Student: Which surface of the target does this minibinder cover? The target is a plasmid stabilization protein from Actinomycetota.

Target sequence: MIIRFHPDVYKQLQQLPRSVFPAVLNQIIGLAQDSRPHGCKKLVGGGGNDWRVRVGEYRIVYEIDDEGQSVTVMRVAHRRDVYR

Starting binder: MEYIAFIARLIDGSLMIAAMPKEKVEEKGEPFETIVFEAKNARDARRKIEEIAKREGVDGIVYVKGYLNQ

Predicted complex (target, then binder):
Amino acid sequence: MIIRFHPDVYKQLQQLPRSVFPAVLNQIIGLAQDSRPHGCKKLVGGGGNDWRVRVGEYRIVYEIDDEGQSVTVMRVAHRRDVYR
Amino acid sequence: MEYIAFIARLIDGSLMIAAMPKEKVEEKGEPFETIVFEAKNARDARRKIEEIAKREGVDGIVYVKGYLNQ
């Protein structure tokens, strides 16, 4: 599965603590192998096929396109900021 | 130490590059183009990722504090 990124994620990755960055990147790499890993949750009310996984206090929000076999990472943020 | 650089595609068609110590990689999938490079320290790694970005035509470097600034 192909992984692409929303442009906002560029800045969001730069803001990650050093201790968290590898875990977030490893989780994103894993989405190419399994876009619906254990602990994922489908988000409702957004009008799309958006999902969320947790990495510590951080959340990765991503969109799945099963027909196109792609995942788009939409947001990477601390849990207090991810739904604002 | 060995670092691994990941070149990733943004949905607007542009590219970004990020790097971390290769030993931190836990997954073996390769959804991104990767380049392994050796660096003595964070400053050296920053210099080398900037060279890689120029060579590959990537303008967006993800500067993670503590990996590329130390």
């Amino acid at each position: 599965m192909i992984i692409r990124f929303h442009p906002d994620v560029y800045k969001q990755l730069q803001q990650l603590p050093r201790s968290v960055f590898p875990a977030v990147l490893n989780q994103i790499i894993g989405l190419a192998q399994d876009s619906r890993p254990h602990g994922c949750k489908k988000l409702v009310g957004g009008g799309g096929n958006d999902w969320r996984v947790r990495v510590g206090e951080y959340r990765i929000v991503y969109e799945i396109d099963d027909e196109g076999q792609s995942v788009t990472v939409m947001r990477v943020a601390h849990r207090r900021d991810v739904y604002r | 130490m060995e670092y691994i650089a990941f070149i990733a595609r943004l949905i607007d068609g542009s590219l970004m590059i990020a790097a971390m110590p290769k030993e931190k990689v836990e997954e073996k999938g390769e959804p991104f183009e990767t380049i392994v490079f050796e660096a003595k320290n964070a400053r050296d790694a920053r210099r080398k990722i900037e060279e890689i970005a120029k060579r590959e035509g990537v303008d967006g470097i993800v500067y993670v504090k503590g990996y590329l600034n130390q």

Tutor: It covers a largely hydrophobic patch formed by a strand near the target's N terminus and the helices that follow. All structures and binding verdicts here are computed, not measured.

Student: Round one makes binder edits L10M and D12E. L10, in the first strand, touches target F5, and loop residue D12 touches target P7. Is the prediction better, worse or a tie against the start, our parent sequence?

Tutor: Worse, so the parent stays. M10 meets target Q14 and F21 instead, E12 only grazes target L16 and R18, and binder Y63 loses its backbone hydrogen bond to target Q14. Such different partners suggest that the binder shifts, though neither edit can be singled out.

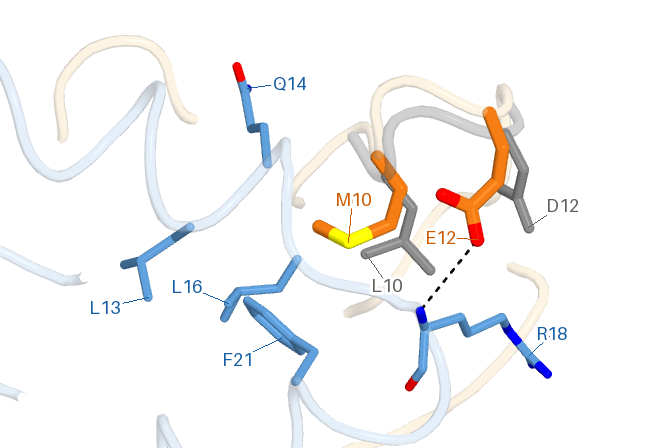
L10M and D12E near target L13, Q14, R18 and F21, with the old binder overlaid on the new pose, old side chains gray, new ones orange and target residues blue. Each close-up shows one of several predicted models, with close polar atoms joined by dashes; only those that persist from model to model count as bonds in the text.

Student: Binder G66, in a loop, hydrogen-bonds through its backbone to target R18. Is G66D predicted to lose affinity?

Tutor: Yes, a great deal, and it is dropped. The binder can no longer be placed reliably. Glycine may allow a backbone shape here that aspartate adopts less easily.

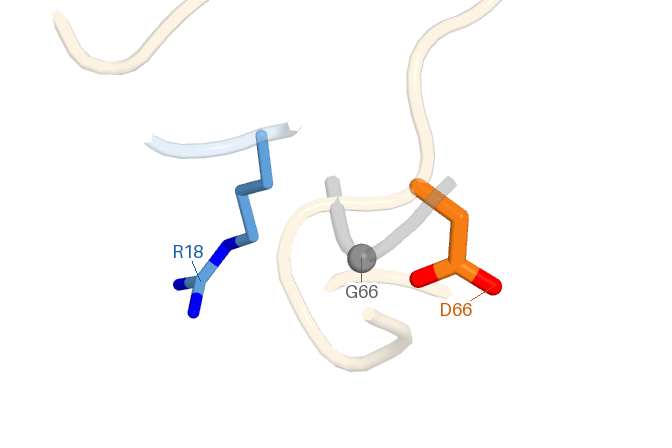
G66D beside target R18.

Student: Next come F32M and Y67V, both in loops. F32 contacts target I3, F5 and I29. Y67 lies against target R18, F21 and P22 and hydrogen-bonds to the R18 backbone. Does predicted affinity rise or fall?

Tutor: It falls sharply, so the parent stands. No dependable complex emerges. Valine lacks tyrosine's reach and hydroxyl, which may matter, but two sites change at once.

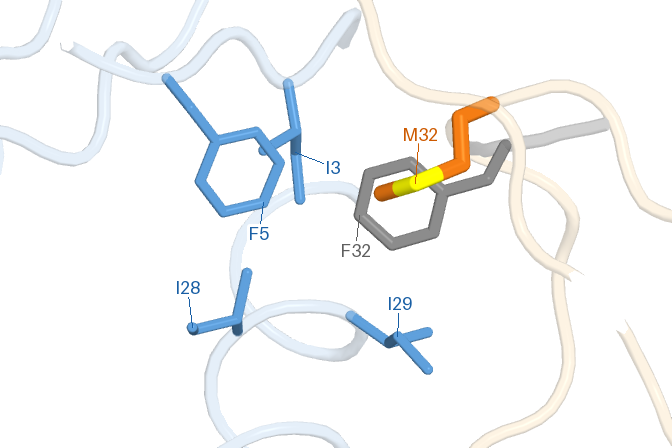
F32M among target I3, F5, I28 and I29.

Student: Is modelled binding preserved with P31D and F32Y? In that binder loop, P31 touches target I3, I29 and A32, while F32 touches target I3, F5 and I29.

Tutor: No, it's reduced, and the pair is discarded. D31 retains only target A32. Y32 trades target F5 for A32 and hydrogen-bonds to the backbone of target I28 and I29, while binder D12 loses target P7. Perhaps the added polarity compensates poorly for lost hydrophobic packing.

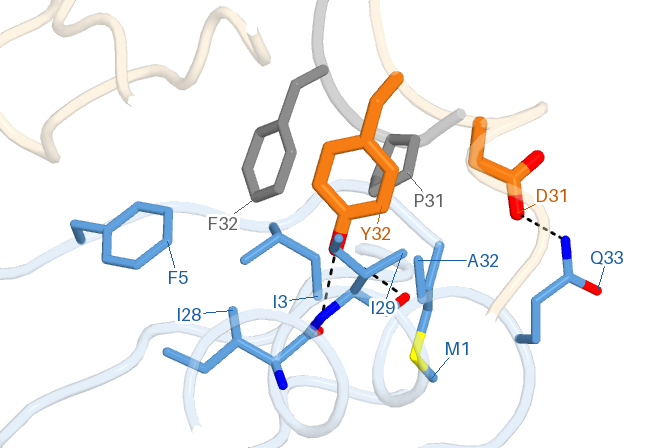
P31D and F32Y near target I3, F5, I28, I29 and A32.

Student: Binder A19, in the second strand, only brushes target F21. Is A19L likely to reinforce the interaction?

Tutor: No, it likely undermines it severely, so alanine stays. The binder's position becomes uncertain. So faint a contact doesn't explain this, though leucine might crowd the binder's own fold.

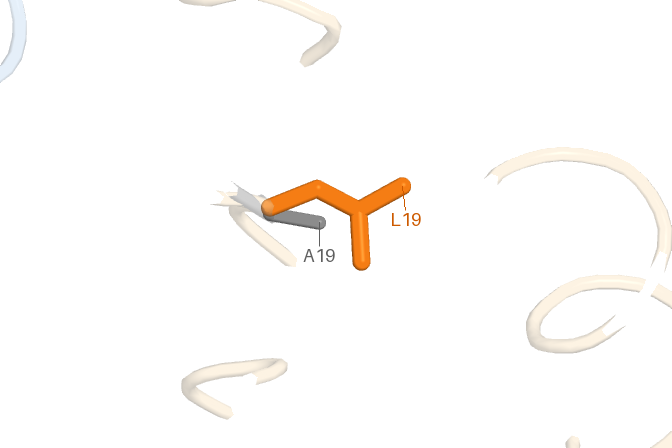
A19L, with no target residue close enough to draw.

Student: Loop residue I11 contacts target R4, F5, H6 and P7, with a backbone-to-backbone hydrogen bond to F5. K65, in another binder loop, skims target R18. I11L with K65Y: keep or toss?

Tutor: Keep; predicted binding improves, and this becomes the parent sequence. L11 retains the backbone bond and contacts target R4, H6 and T72, while Y65 rests on target P22. Binder L10 gains target P7 and Y10, and binder A18 gains target F21. In exchange, binder K24 leaves target P22, and binder I61 and Y63 lose their backbone bonds to target Y10 and Q14, respectively. Broader hydrophobic packing may explain the gain, but the credit belongs to the pair.

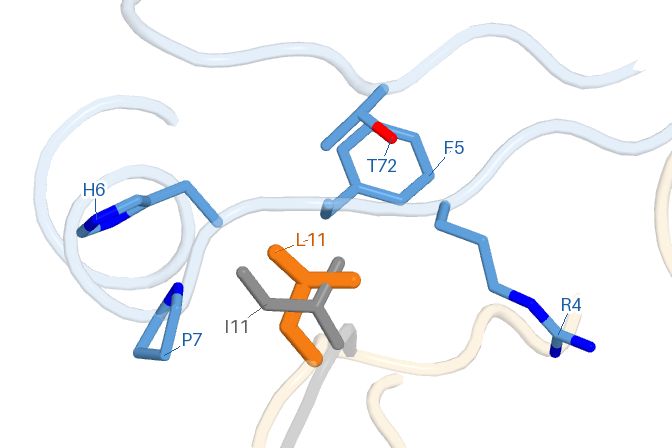
I11L alongside target R4, F5, H6, P7 and T72.

Student: In this parent, D12 touches target P7, and F32 still meets target I3, F5 and I29. How would you tag D12Q with F32P: better, worse or tie?

Tutor: Far worse in the prediction, so neither is kept. There is no trustworthy bound arrangement to inspect. Proline could distort the loop, particularly right after binder P31, but D12Q may contribute.

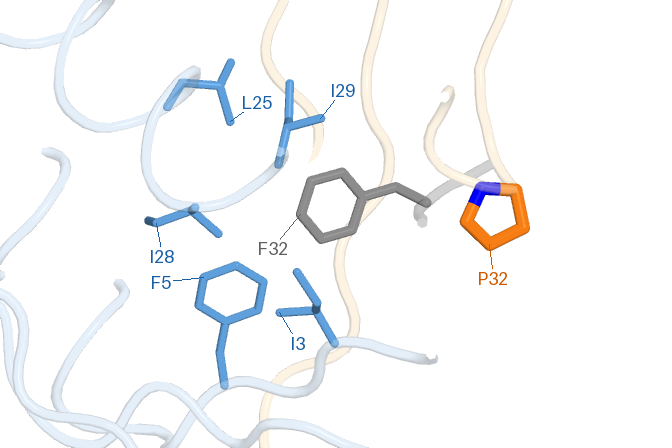
F32P, overlaid on the earlier design's pose, near target I3, F5, L25 and I29.

Student: Binder loop residue Y63 now lies against target R18, F21 and P22 and hydrogen-bonds to the R18 backbone, as Y67 does in the starting design. Does Y63F, together with F32K at the target's I3, F5 and I29 patch, cost affinity?

Tutor: Yes, the predicted loss is large, and the parent is unchanged. The docking is unresolved. Lysine brings charge to a hydrophobic patch, and phenylalanine lacks the hydroxyl that probably makes that bond. Either could be responsible.

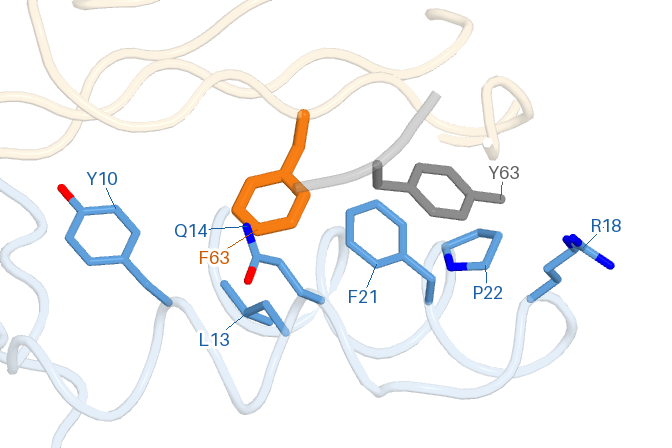
Y63F near target Q14, R18, F21 and P22.

Student: Y63L replaces that same tyrosine at target R18, F21 and P22, and L68Q changes a loop residue that scarcely reaches R18. Does the pair gain or lose affinity?

Tutor: It is predicted to lose heavily and is set aside. No convincing binding mode remains. Leucine is hydrophobic but offers neither ring nor hydroxyl, a plausible cause that can't be separated from L68Q.

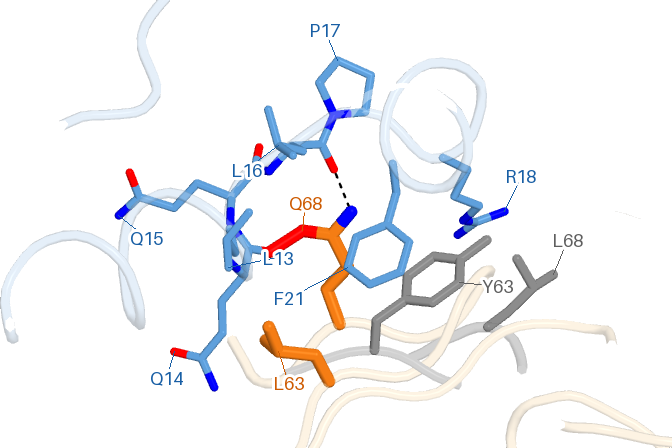
Y63L and L68Q near target Q14, R18 and F21.

Student: Binder L10 now contacts target F5, P7 and Y10. Does binding survive L10G?

Tutor: No, computed binding is greatly reduced, so leucine stays. The binder has no reliable placement. Glycine removes a side chain that bridges these target residues, and it may also loosen the binder's first strand.

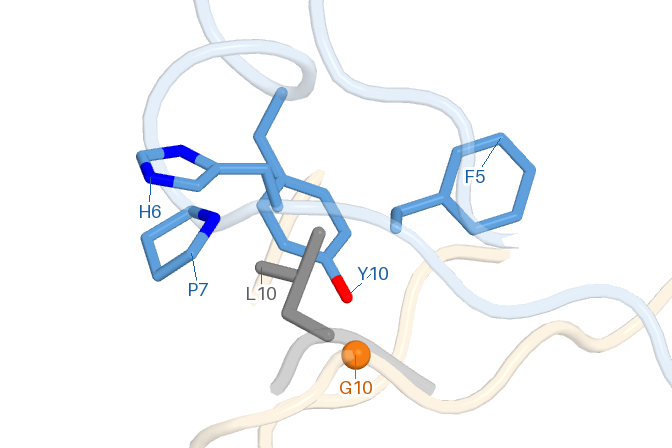
L10G facing target F5, H6, P7 and Y10.

Student: With binder Y63 against target R18, F21 and P22, and binder L68 just grazing R18, are Y63I and L68W likely to strengthen the interaction?

Tutor: No, they likely weaken it greatly, and both are dropped. I63 touches target Q14 and F21. W68 touches those and target R18, and hydrogen-bonds to the Q14 backbone. However, binder L10 loses target P7, binder A18 loses target F21, and binder I61 loses a backbone bond to target Q14. Tryptophan's contacts apparently can't make up for the arrangement around tyrosine.

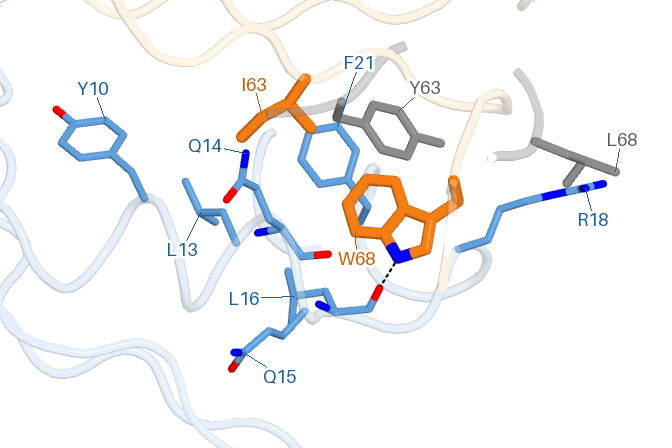
Y63I and L68W near target Y10, Q14, R18 and F21.

Student: Loop residues V64 and Y67 have no consistent target contact in the parent sequence. Keep or toss V64L with Y67W?

Tutor: Toss; predicted binding is much worse. L64 brushes target Q14 and W67 leans on target R18, but binder Y63 loses its bond to the R18 backbone. Binder L10 also loses target Y10, and binder A18 loses target F21. The extra bulk may reshape the loop and displace its neighbors.

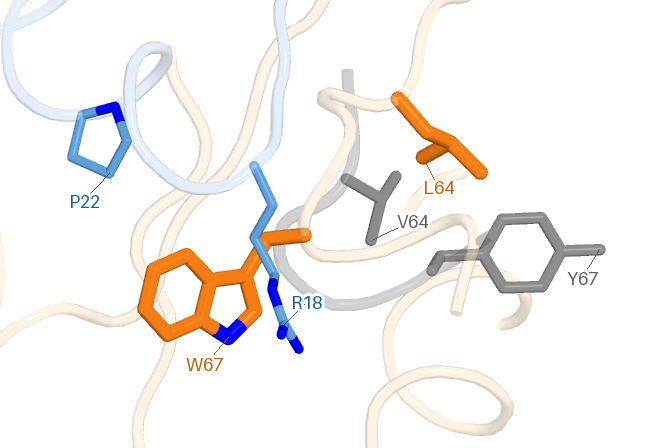
V64L and Y67W near target R18 and P22, with the old binder overlaid on the new pose.

Student: Binder M20, in the second strand, sits against target P22 and L25. Is M20S better, worse or a tie?

Tutor: It is predicted to be far worse, so methionine remains. The complex becomes uncertain. Serine is probably too short and polar to cover this hydrophobic part of the helix.

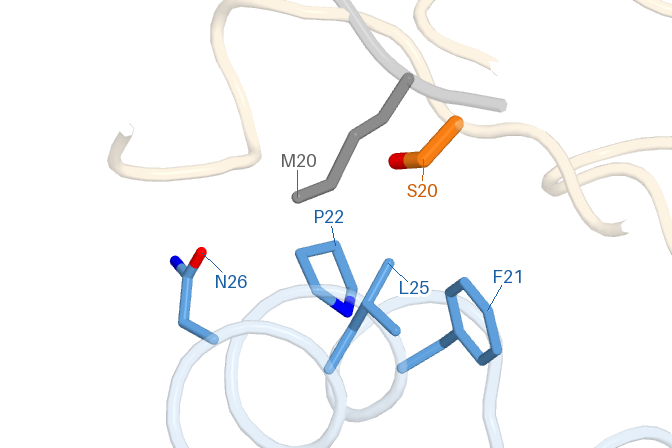
M20S opposite target F21, P22, L25 and N26.

Student: Binder loop residue G60 makes only glancing contact with target Y10. Does G60F lose affinity?

Tutor: No, it gains predicted affinity and joins the parent sequence. F60 rests against target Y10, while binder L11 gains target P7 and gives up T72. This lone edit probably helps by covering the tyrosine with an aromatic ring.

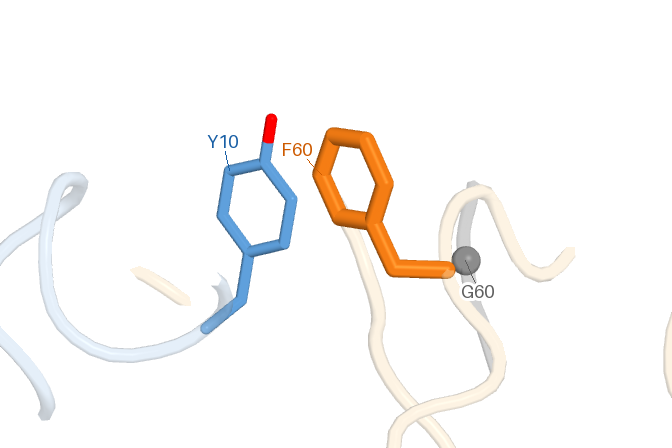
G60F beside target Y10.

Student: Binder loop residue E26 touches target N26 and hydrogen-bonds to it through the backbone. F32 meets target I3, F5 and I29. Do E26T and F32L together gain or lose affinity?

Tutor: They gain in the prediction, and both carry forward. T26 keeps those contacts and adds a side-chain hydrogen bond to target N26, which binder E27 now touches too. L32 retains only target F5. Threonine's hydroxyl may suit the asparagine while leucine keeps position 32 hydrophobic, but neither edit is tested alone.

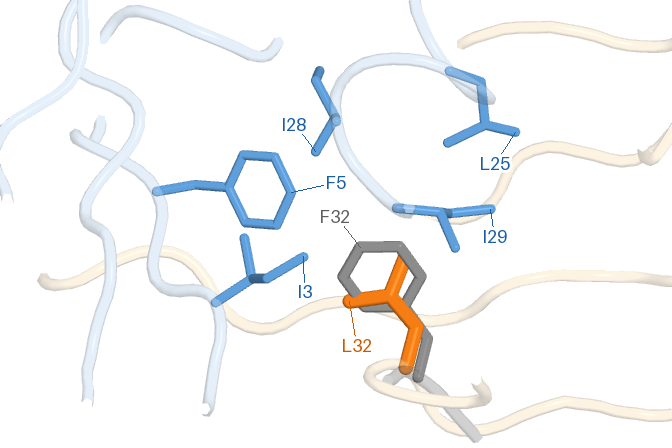
F32L near target I3, F5, L25 and I29.

Student: Binder L11 lies along target R4, F5, H6 and P7, backbone-bonded to F5, and binder F60 touches target Y10. Is binding preserved with L11F and F60Y?

Tutor: No, modelled binding is reduced, and the parent stays. F11 keeps the backbone bond but swaps target R4 for T72, and Y60 still touches target Y10. These small differences don't clearly explain the loss.

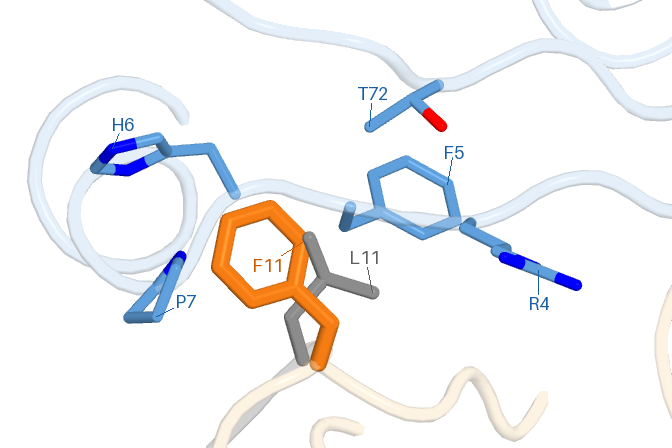
L11F alongside target R4, F5, H6, P7 and T72.

Student: Which design is best overall?

Tutor: The one carrying I11L, E26T, F32L, G60F and K65Y. Its predicted binding is far better than the start's, and its interface is modelled with confidence.

Final binder: MEYIAFIARLLDGSLMIAAMPKEKVTEKGEPLETIVFEAKNARDARRKIEEIAKREGVDFIVYVYGYLNQ

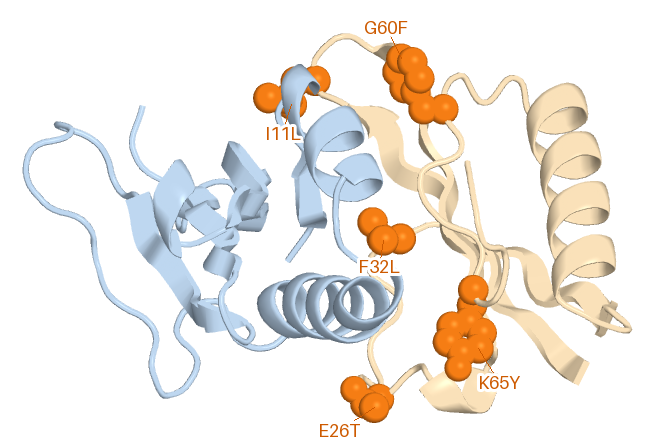
The final complex, with the target pale blue, the binder pale orange and side chains that differ from the start as orange spheres.

Student: What does this target want from a binder?

Tutor: The predictions favor hydrophobic coverage with a few well-placed hydrogen bonds. Single edits give the clearest support for binder L10 over target F5, P7 and Y10, binder M20 against target P22 and L25, and binder F60 on target Y10.

Less directly, paired edits favor leucine at binder position 11, backbone-bonded to target F5, and threonine at 26, bonded to target N26. They also favor leucine or phenylalanine at 32 beside target F5, tyrosine at 65 on target P22, and tyrosine at 63, covering target F21 and P22 and bonded to the R18 backbone.

The predictions argue against stripping down binder positions 10 and 20, enlarging A19 to leucine or replacing G66 with aspartate. More tentatively, they disfavor polar side chains at 31 and 32 and extra bulk at 64 and 67, where new contacts come at the expense of existing ones.